The target is YdaS, a DNA-binding transcriptional regulator of the Cro superfamily from Hyphomicrobiales.

Target sequence: MNVVLAFALRKAGGRIALAKKLNISPQAISQWREVPVHRVLEIERITGLSRSDLRPDIYPPHDDPRSVA

The starting binder is an antibody Fv: VH: EVQLQQSGPELEKPGASVKISCKASGYTLTTLFSNWVKQSNGKSLEWIGNIDTDDGDTSYNQKFKGRATLTVDKSSSTAYMQLKSLTSEDSAVYYCARIEEKHMTIAYWGQGTTLTVSS VL: DIQMTQSPASLSASVGETVTITCRASKNVYRYLAWYQQKQGKSPQLLVYNGRILLEGVPSRFSGSGSGTQFSLKINSLQPEDFGSYYCQHHKDVRGTFGGGTKLEIK

Folding the sequences together gives this model.
């Protein structure tokens, strides 16, 4: 599990609370190792954690060499 | 600020078990996971495992799986590490440490607990 | 799990010199690498997180750089209080492993 996913779960109020906010089962969240690509922007809104922290492979930060290359 | 106070030094014989405590005080709401780290002879730091302080979920380094047990008592804000079947190779300083939200990495360390295992 | 390879294992330098310590990850950790300082008889202390961000109160003579699998900690104009041990650790996932450490000694 990524560290940012662990804090996303806490900031959402736990796995059950996040599942309700996303309209999915808590069991679906239990299988996550990282934030799913389709959920990044929604979880950013729910938690305030940036898309670049949640999925830096999809949303590189501006100072990441891959974001400029 | 967060302060982590560990239990005192331990002296044990081979084959015994030990349980080390780590009490958290201060503003702990922005911390998650109690990590446990071994330091042998003042050298490298070896991650033992962690426990999610919210739900009690654990993760272990394979080298310690089956011998280390991590628990947490939420009411006392105290995390525990039990290490069984001790050998002289377990002689080390053991730290508890917590991940902090702003940094998303370990930012708070206990003072360390010295374990000596000798015949 | 991600393996961290740190070099050099030991380093001797004089006050006023500039030194660089390196760390390589076996897998991409993006920017999620931390540097810790440990003085003799003390617990480790966080210096740098996310590869290059200094904690408040850390002198600007410390700088972190790198991303992906290659990282460096540079200490310009060494001071007496900078001698001790330095460790890298990735913080990409909750199973954060450490580098082997670098002991920085006064020459």

The site spans the target's N-terminus and first helix, from Met1 to Lys11, and a mostly loop region from Leu49 to Arg66. Numbering is sequential along each chain, and binder residues are labelled heavy or light. All structures and binding effects here are computed, not measured, and may be mistaken. Each candidate mutates the template, the best design so far.

Q: What does light R31H do?

A: It ranks far worse. Arginine rests against target Pro61; histidine keeps that contact, reaches Pro56 and hydrogen-bonds to Asp53. These gains don't explain the drop, though losing a positive charge near an acidic surface may.

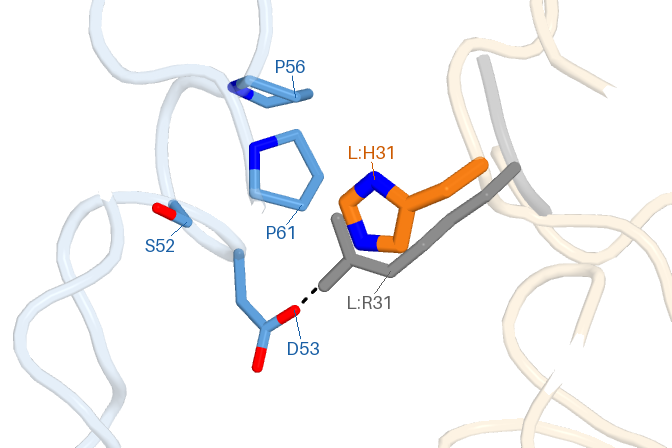
Light R31H, with the old side chain gray, the new one orange, and target Ser52, Asp53, Pro56 and Pro61 blue. These views use one predicted model apiece and draw its polar contacts as dashes; the description keeps to bonds found in a majority of the models.

Q: How do heavy L29I and T31A fare with light N28I and R52T?

A: The modelled interface deteriorates. Heavy Ala31 keeps its backbone hydrogen bond to target Arg10, but heavy Ile29 does not, and heavy Asp54 loses its salt bridge there. Light Thr52 gives up arginine's salt bridge to target Asp63, while light position 28 makes no lasting contact either way. Any of the losses could be responsible.

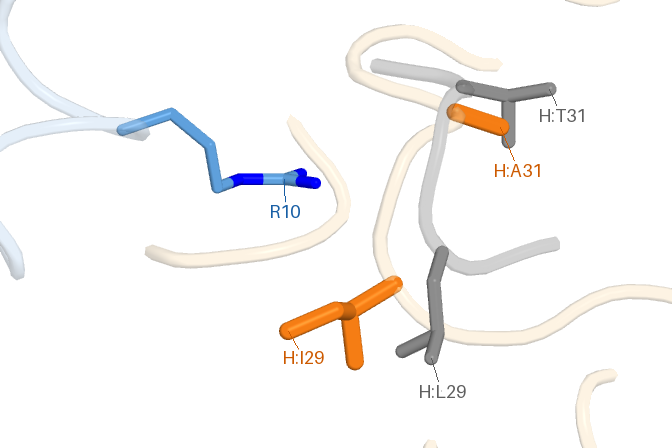
Heavy T31A and L29I beside target Arg10.

Q: What about heavy L29E with light K92L?

A: This candidate ranks better and becomes the template. Both positions keep their backbone hydrogen bonds, heavy Glu29 to target Arg10 and light Leu92 to target Val3. Leucine also lies against target Asn2. That packing may help, as may an acid near Arg10, but the two cannot be separated.

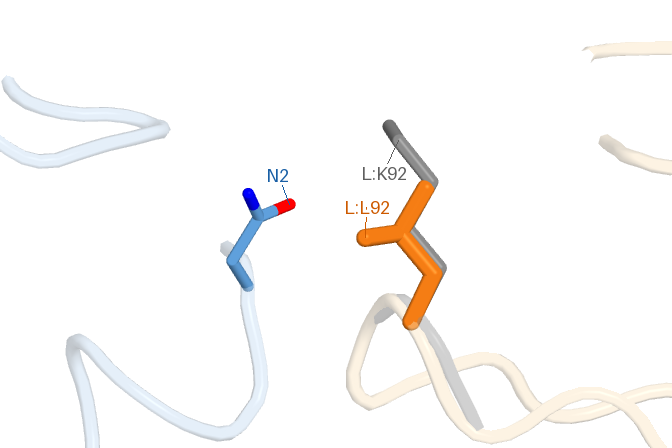
Light K92L next to target Asn2.

Q: What follows from heavy D54N and light Y32W?

A: Predicted affinity is lower. Neutral heavy Asn54 only grazes target Arg10, where aspartate forms a salt bridge. Light Trp32 leans on target Asp53 but lacks tyrosine's hydroxyl and loses the hydrogen bond to it.

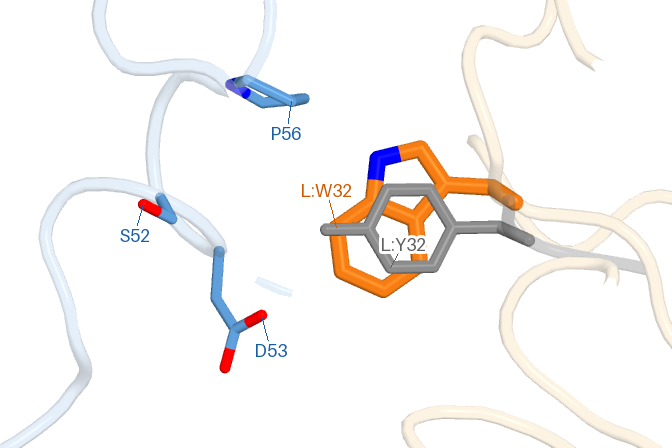
Light Y32W with target Ser52, Asp53 and Pro56.

Q: How does the template respond to heavy I99S and E100T plus light Y30R and L92K?

A: The modelled interface deteriorates sharply. The binder shifts, and the smaller, polar heavy Ser99 and Thr100 leave target Phe7. Light Arg30 trades tyrosine's packing on target Pro56 for salt bridges to Glu34 and Asp57, but sits near the like-charged Arg55. Light Lys92 loses the packing on target Asn2. The new charge pairs apparently cannot compensate.

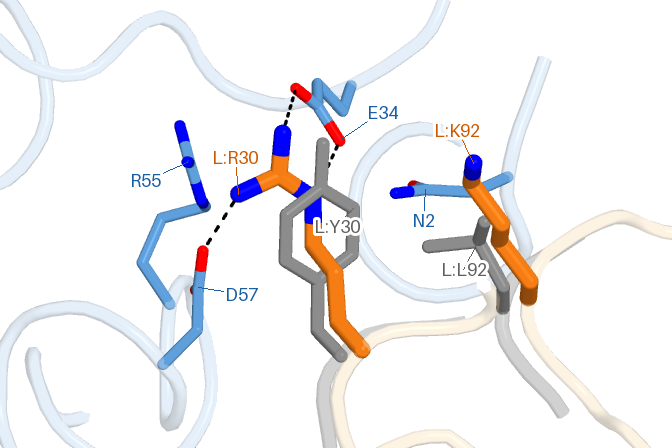
Light Y30R and L92K near target Asn2, Glu34, Arg55 and Asp57, with the old binder laid onto the new pose.

Q: What happens with heavy D57Y?

A: It ranks worse. Aspartate only brushes target Arg15, and tyrosine makes no lasting contact. So faint a contact explains little, although the acid may offer some longer-range attraction.

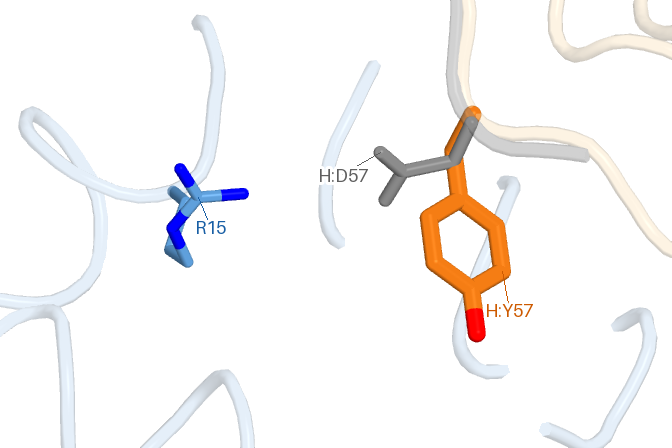
Heavy D57Y near target Arg15.

Q: What does light D93E change?

A: Predicted affinity is higher, and the mutation is carried forward. Either acid only skims target Met1, Asn2 and Val3. The gains come elsewhere: light Arg31 hydrogen-bonds to the backbone of target Ser52, and light Tyr32 packs against Pro56. The longer side chain may help indirectly, by adjusting how the light chain sits.

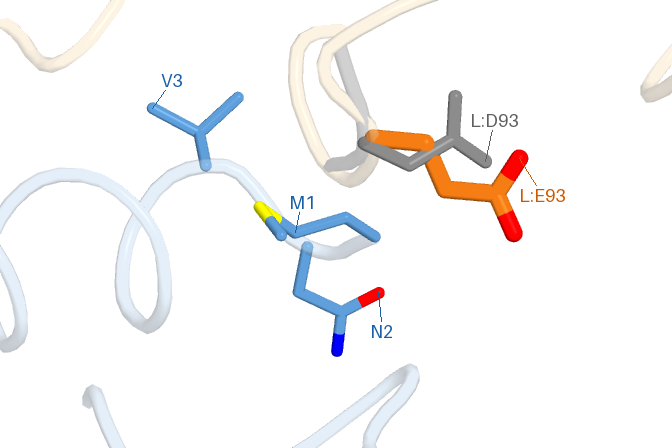
Light D93E beside target Met1, Asn2 and Val3.

Q: How do light Y30E, Y32F, L92P and E93I work together?

A: The candidate ranks far worse, and its placement is too uncertain to assign contacts. In the template, the tyrosines cover target Pro56 and engage Asp57 and Asp53. Light Glu30 would bring an acid toward Asp57, light Phe32 lacks a hydroxyl, and proline constrains the backbone that bonds to target Val3. All are plausible liabilities.

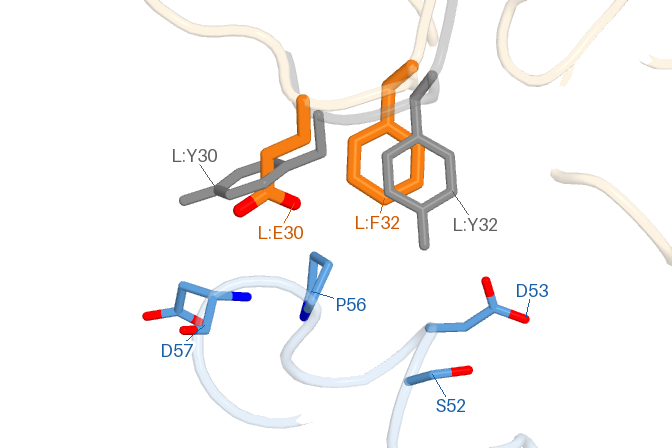
Light Y32F and Y30E, laid onto the earlier design's pose, with target Ser52, Asp53, Pro56 and Asp57.

Q: What comes of heavy E101A with light Y32M?

A: Predicted affinity is much lower. Heavy Ala101 still touches target Phe7 but cannot form glutamate's salt bridge to Lys11. Light Met32 loses tyrosine's hydrogen bond to target Asp53 and its packing on Pro56, and neighbouring light Arg31 lets go of Ser52 and Asp53. Both chains thus surrender polar contacts.

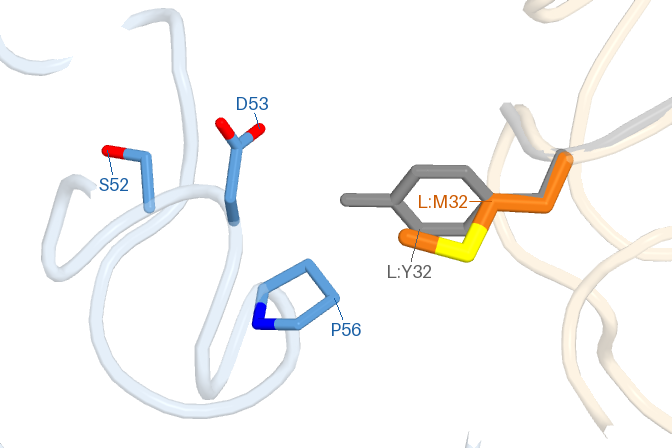
Light Y32M with target Ser52, Asp53 and Pro56.

Q: What is the effect of light E93G?

A: The modelled interface deteriorates greatly. Glycine loses only a faint contact with target Met1, but light Val94 also loses its backbone hydrogen bond to Met1, light Leu92 leaves Asn2, and light Arg31 releases Ser52. New heavy-chain contacts with target Val3 and Arg15 do not rescue it. Glycine's flexibility may unsettle CDR-L3.

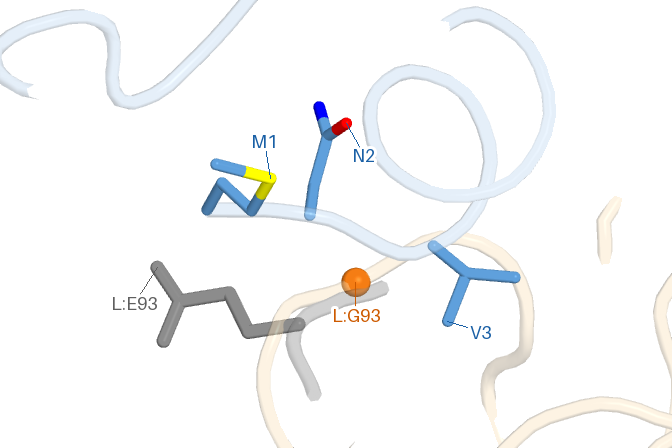
Light E93G beside target Met1, Asn2 and Val3.

Q: Where do heavy L32F and light E93L leave the design?

A: It ranks worse. Leucine at heavy position 32 fits against target Ala6, Phe7 and Arg10, whereas the bulkier phenylalanine misses Ala6. Light Leu93 packs on target Asn2, but light Leu92 no longer does, and light Arg31 again loses its bond to Ser52.

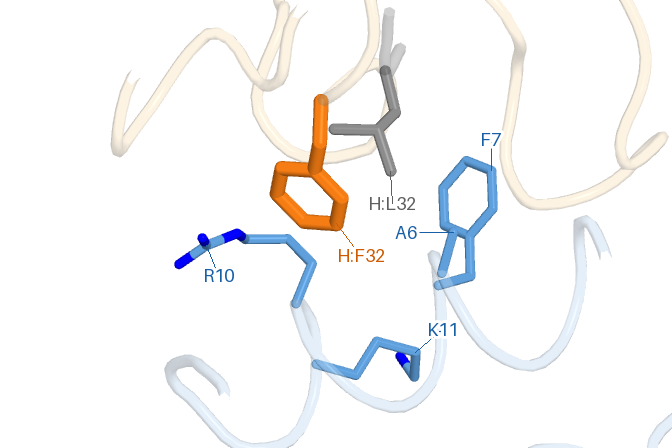
Heavy L32F with target Ala6, Phe7, Arg10 and Lys11.

Q: What does heavy D54Q do?

A: Predicted affinity is about the same, and the template stays. Glutamine replaces the salt bridge to target Arg10 with a hydrogen bond and packing. Charge therefore seems dispensable here if the side chain still engages the arginine, as the shorter asparagine scarcely does.

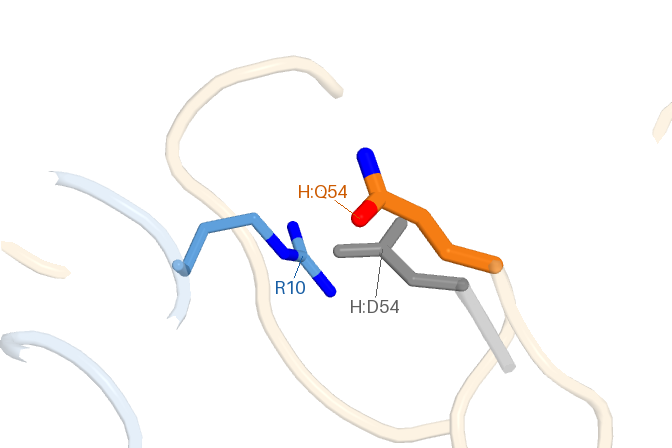
Heavy D54Q beside target Arg10.

Q: How about heavy E29D with light E93K?

A: This pair ranks far worse. Heavy Asp29 keeps the backbone bond to target Arg10. Light Lys93 grazes only target Val3, while light Leu92 loses both its Asn2 packing and its backbone bond to Val3. The charge reversal is the likelier cause, perhaps through repulsion from the target's N-terminal amino group, though it is not tested alone.

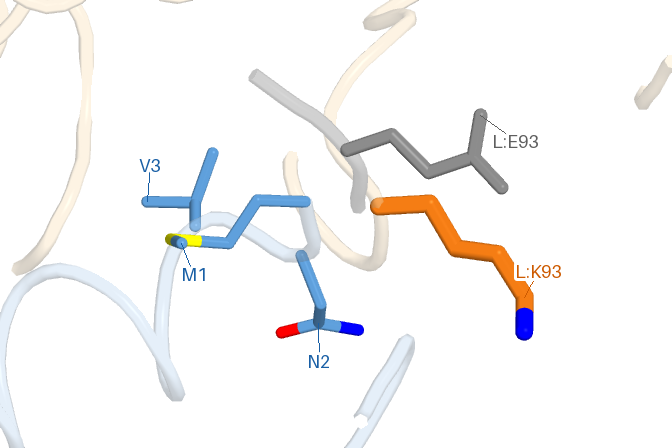
Light E93K near target Met1, Asn2 and Val3.

Q: What results from heavy D52N, E100D and A107V with light V94I?

A: The modelled interface improves, making this the template. Light Ile94 keeps valine's backbone bond to target Met1 and its packing on Met1 and Val3. Heavy positions 52 and 107 make no lasting target contact before or after, and heavy position 100 still just brushes target Phe7. Heavy Met104 newly packs against Phe7, which may help, but no single mutation can be credited.

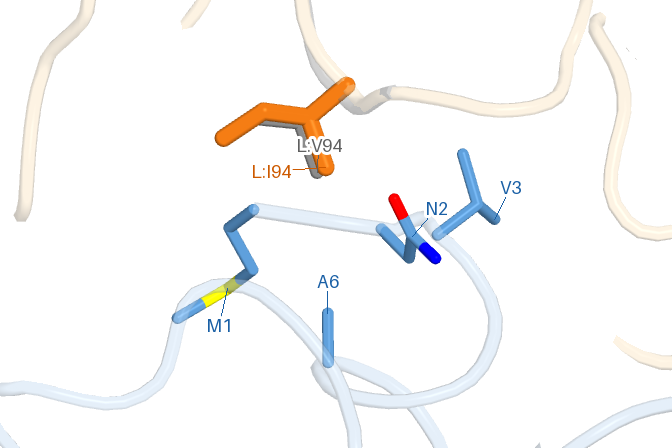
Light V94I with target Met1, Asn2, Val3 and Ala6.

Q: How do heavy T31D and F33Y fare with light R52Y and L92V?

A: Predicted affinity is far lower. The mutated heavy residues keep their contacts with target Arg10 and Ala6. Light Tyr52 exchanges the salt bridge to target Asp63 for packing on Asp64, Pro65 and Arg66. The shorter light Val92 misses target Asn2, and light Ile94 loses its backbone bond to Met1. The losses point toward the light chain.

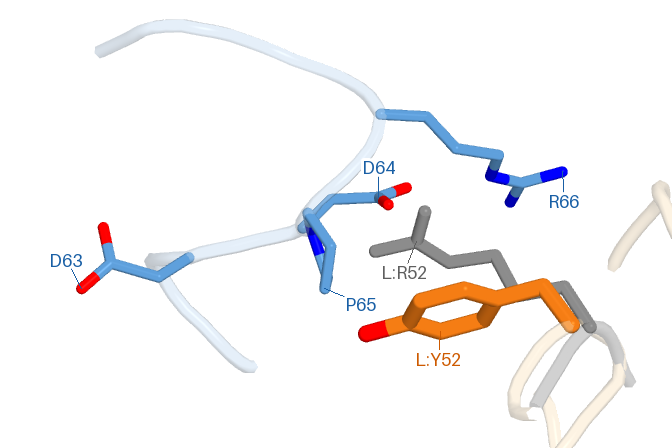
Light R52Y with target Asp63, Asp64, Pro65 and Arg66.

The best design overall ranks far better than the start. It carries heavy L29E, D52N, E100D and A107V, and light K92L, D93E and V94I.

Its sequence is: VH: EVQLQQSGPELEKPGASVKISCKASGYTETTLFSNWVKQSNGKSLEWIGNINTDDGDTSYNQKFKGRATLTVDKSSSTAYMQLKSLTSEDSAVYYCARIDEKHMTIVYWGQGTTLTVSS VL: DIQMTQSPASLSASVGETVTITCRASKNVYRYLAWYQQKQGKSPQLLVYNGRILLEGVPSRFSGSGSGTQFSLKINSLQPEDFGSYYCQHHLEIRGTFGGGTKLEIK

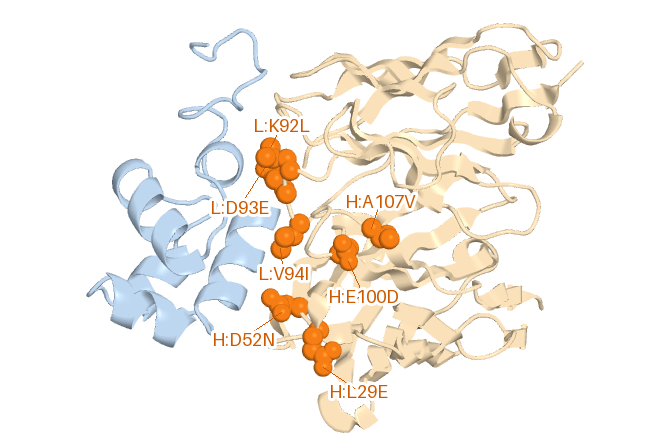
The final complex, with the target pale blue, the binder pale orange, and side chains that differ from the start as orange spheres.

On the target's first helix, the predictions favor hydrophobic heavy Leu32, Ile99 and Met104 around Phe7, with heavy Glu101 pairing with Lys11. Target Arg10 takes backbone hydrogen bonds from heavy positions 29 and 31, plus aspartate or glutamine at heavy 54.

At the target's N-terminus, they favor backbone bonds from light positions 92 and 94, with leucine and isoleucine there and glutamate between them. Farther along the target, they favor light Tyr30 and Tyr32 over Pro56, and light Arg31 and Arg52 facing Asp53 and Asp63.

The predictions disfavor histidine at light 31, glycine at light 93 and tyrosine at heavy 57. Less certainly, because these changes come in combinations, they argue against replacing the light-chain tyrosines, putting lysine at light 93, or giving up the salt bridges to target Lys11 and Asp63.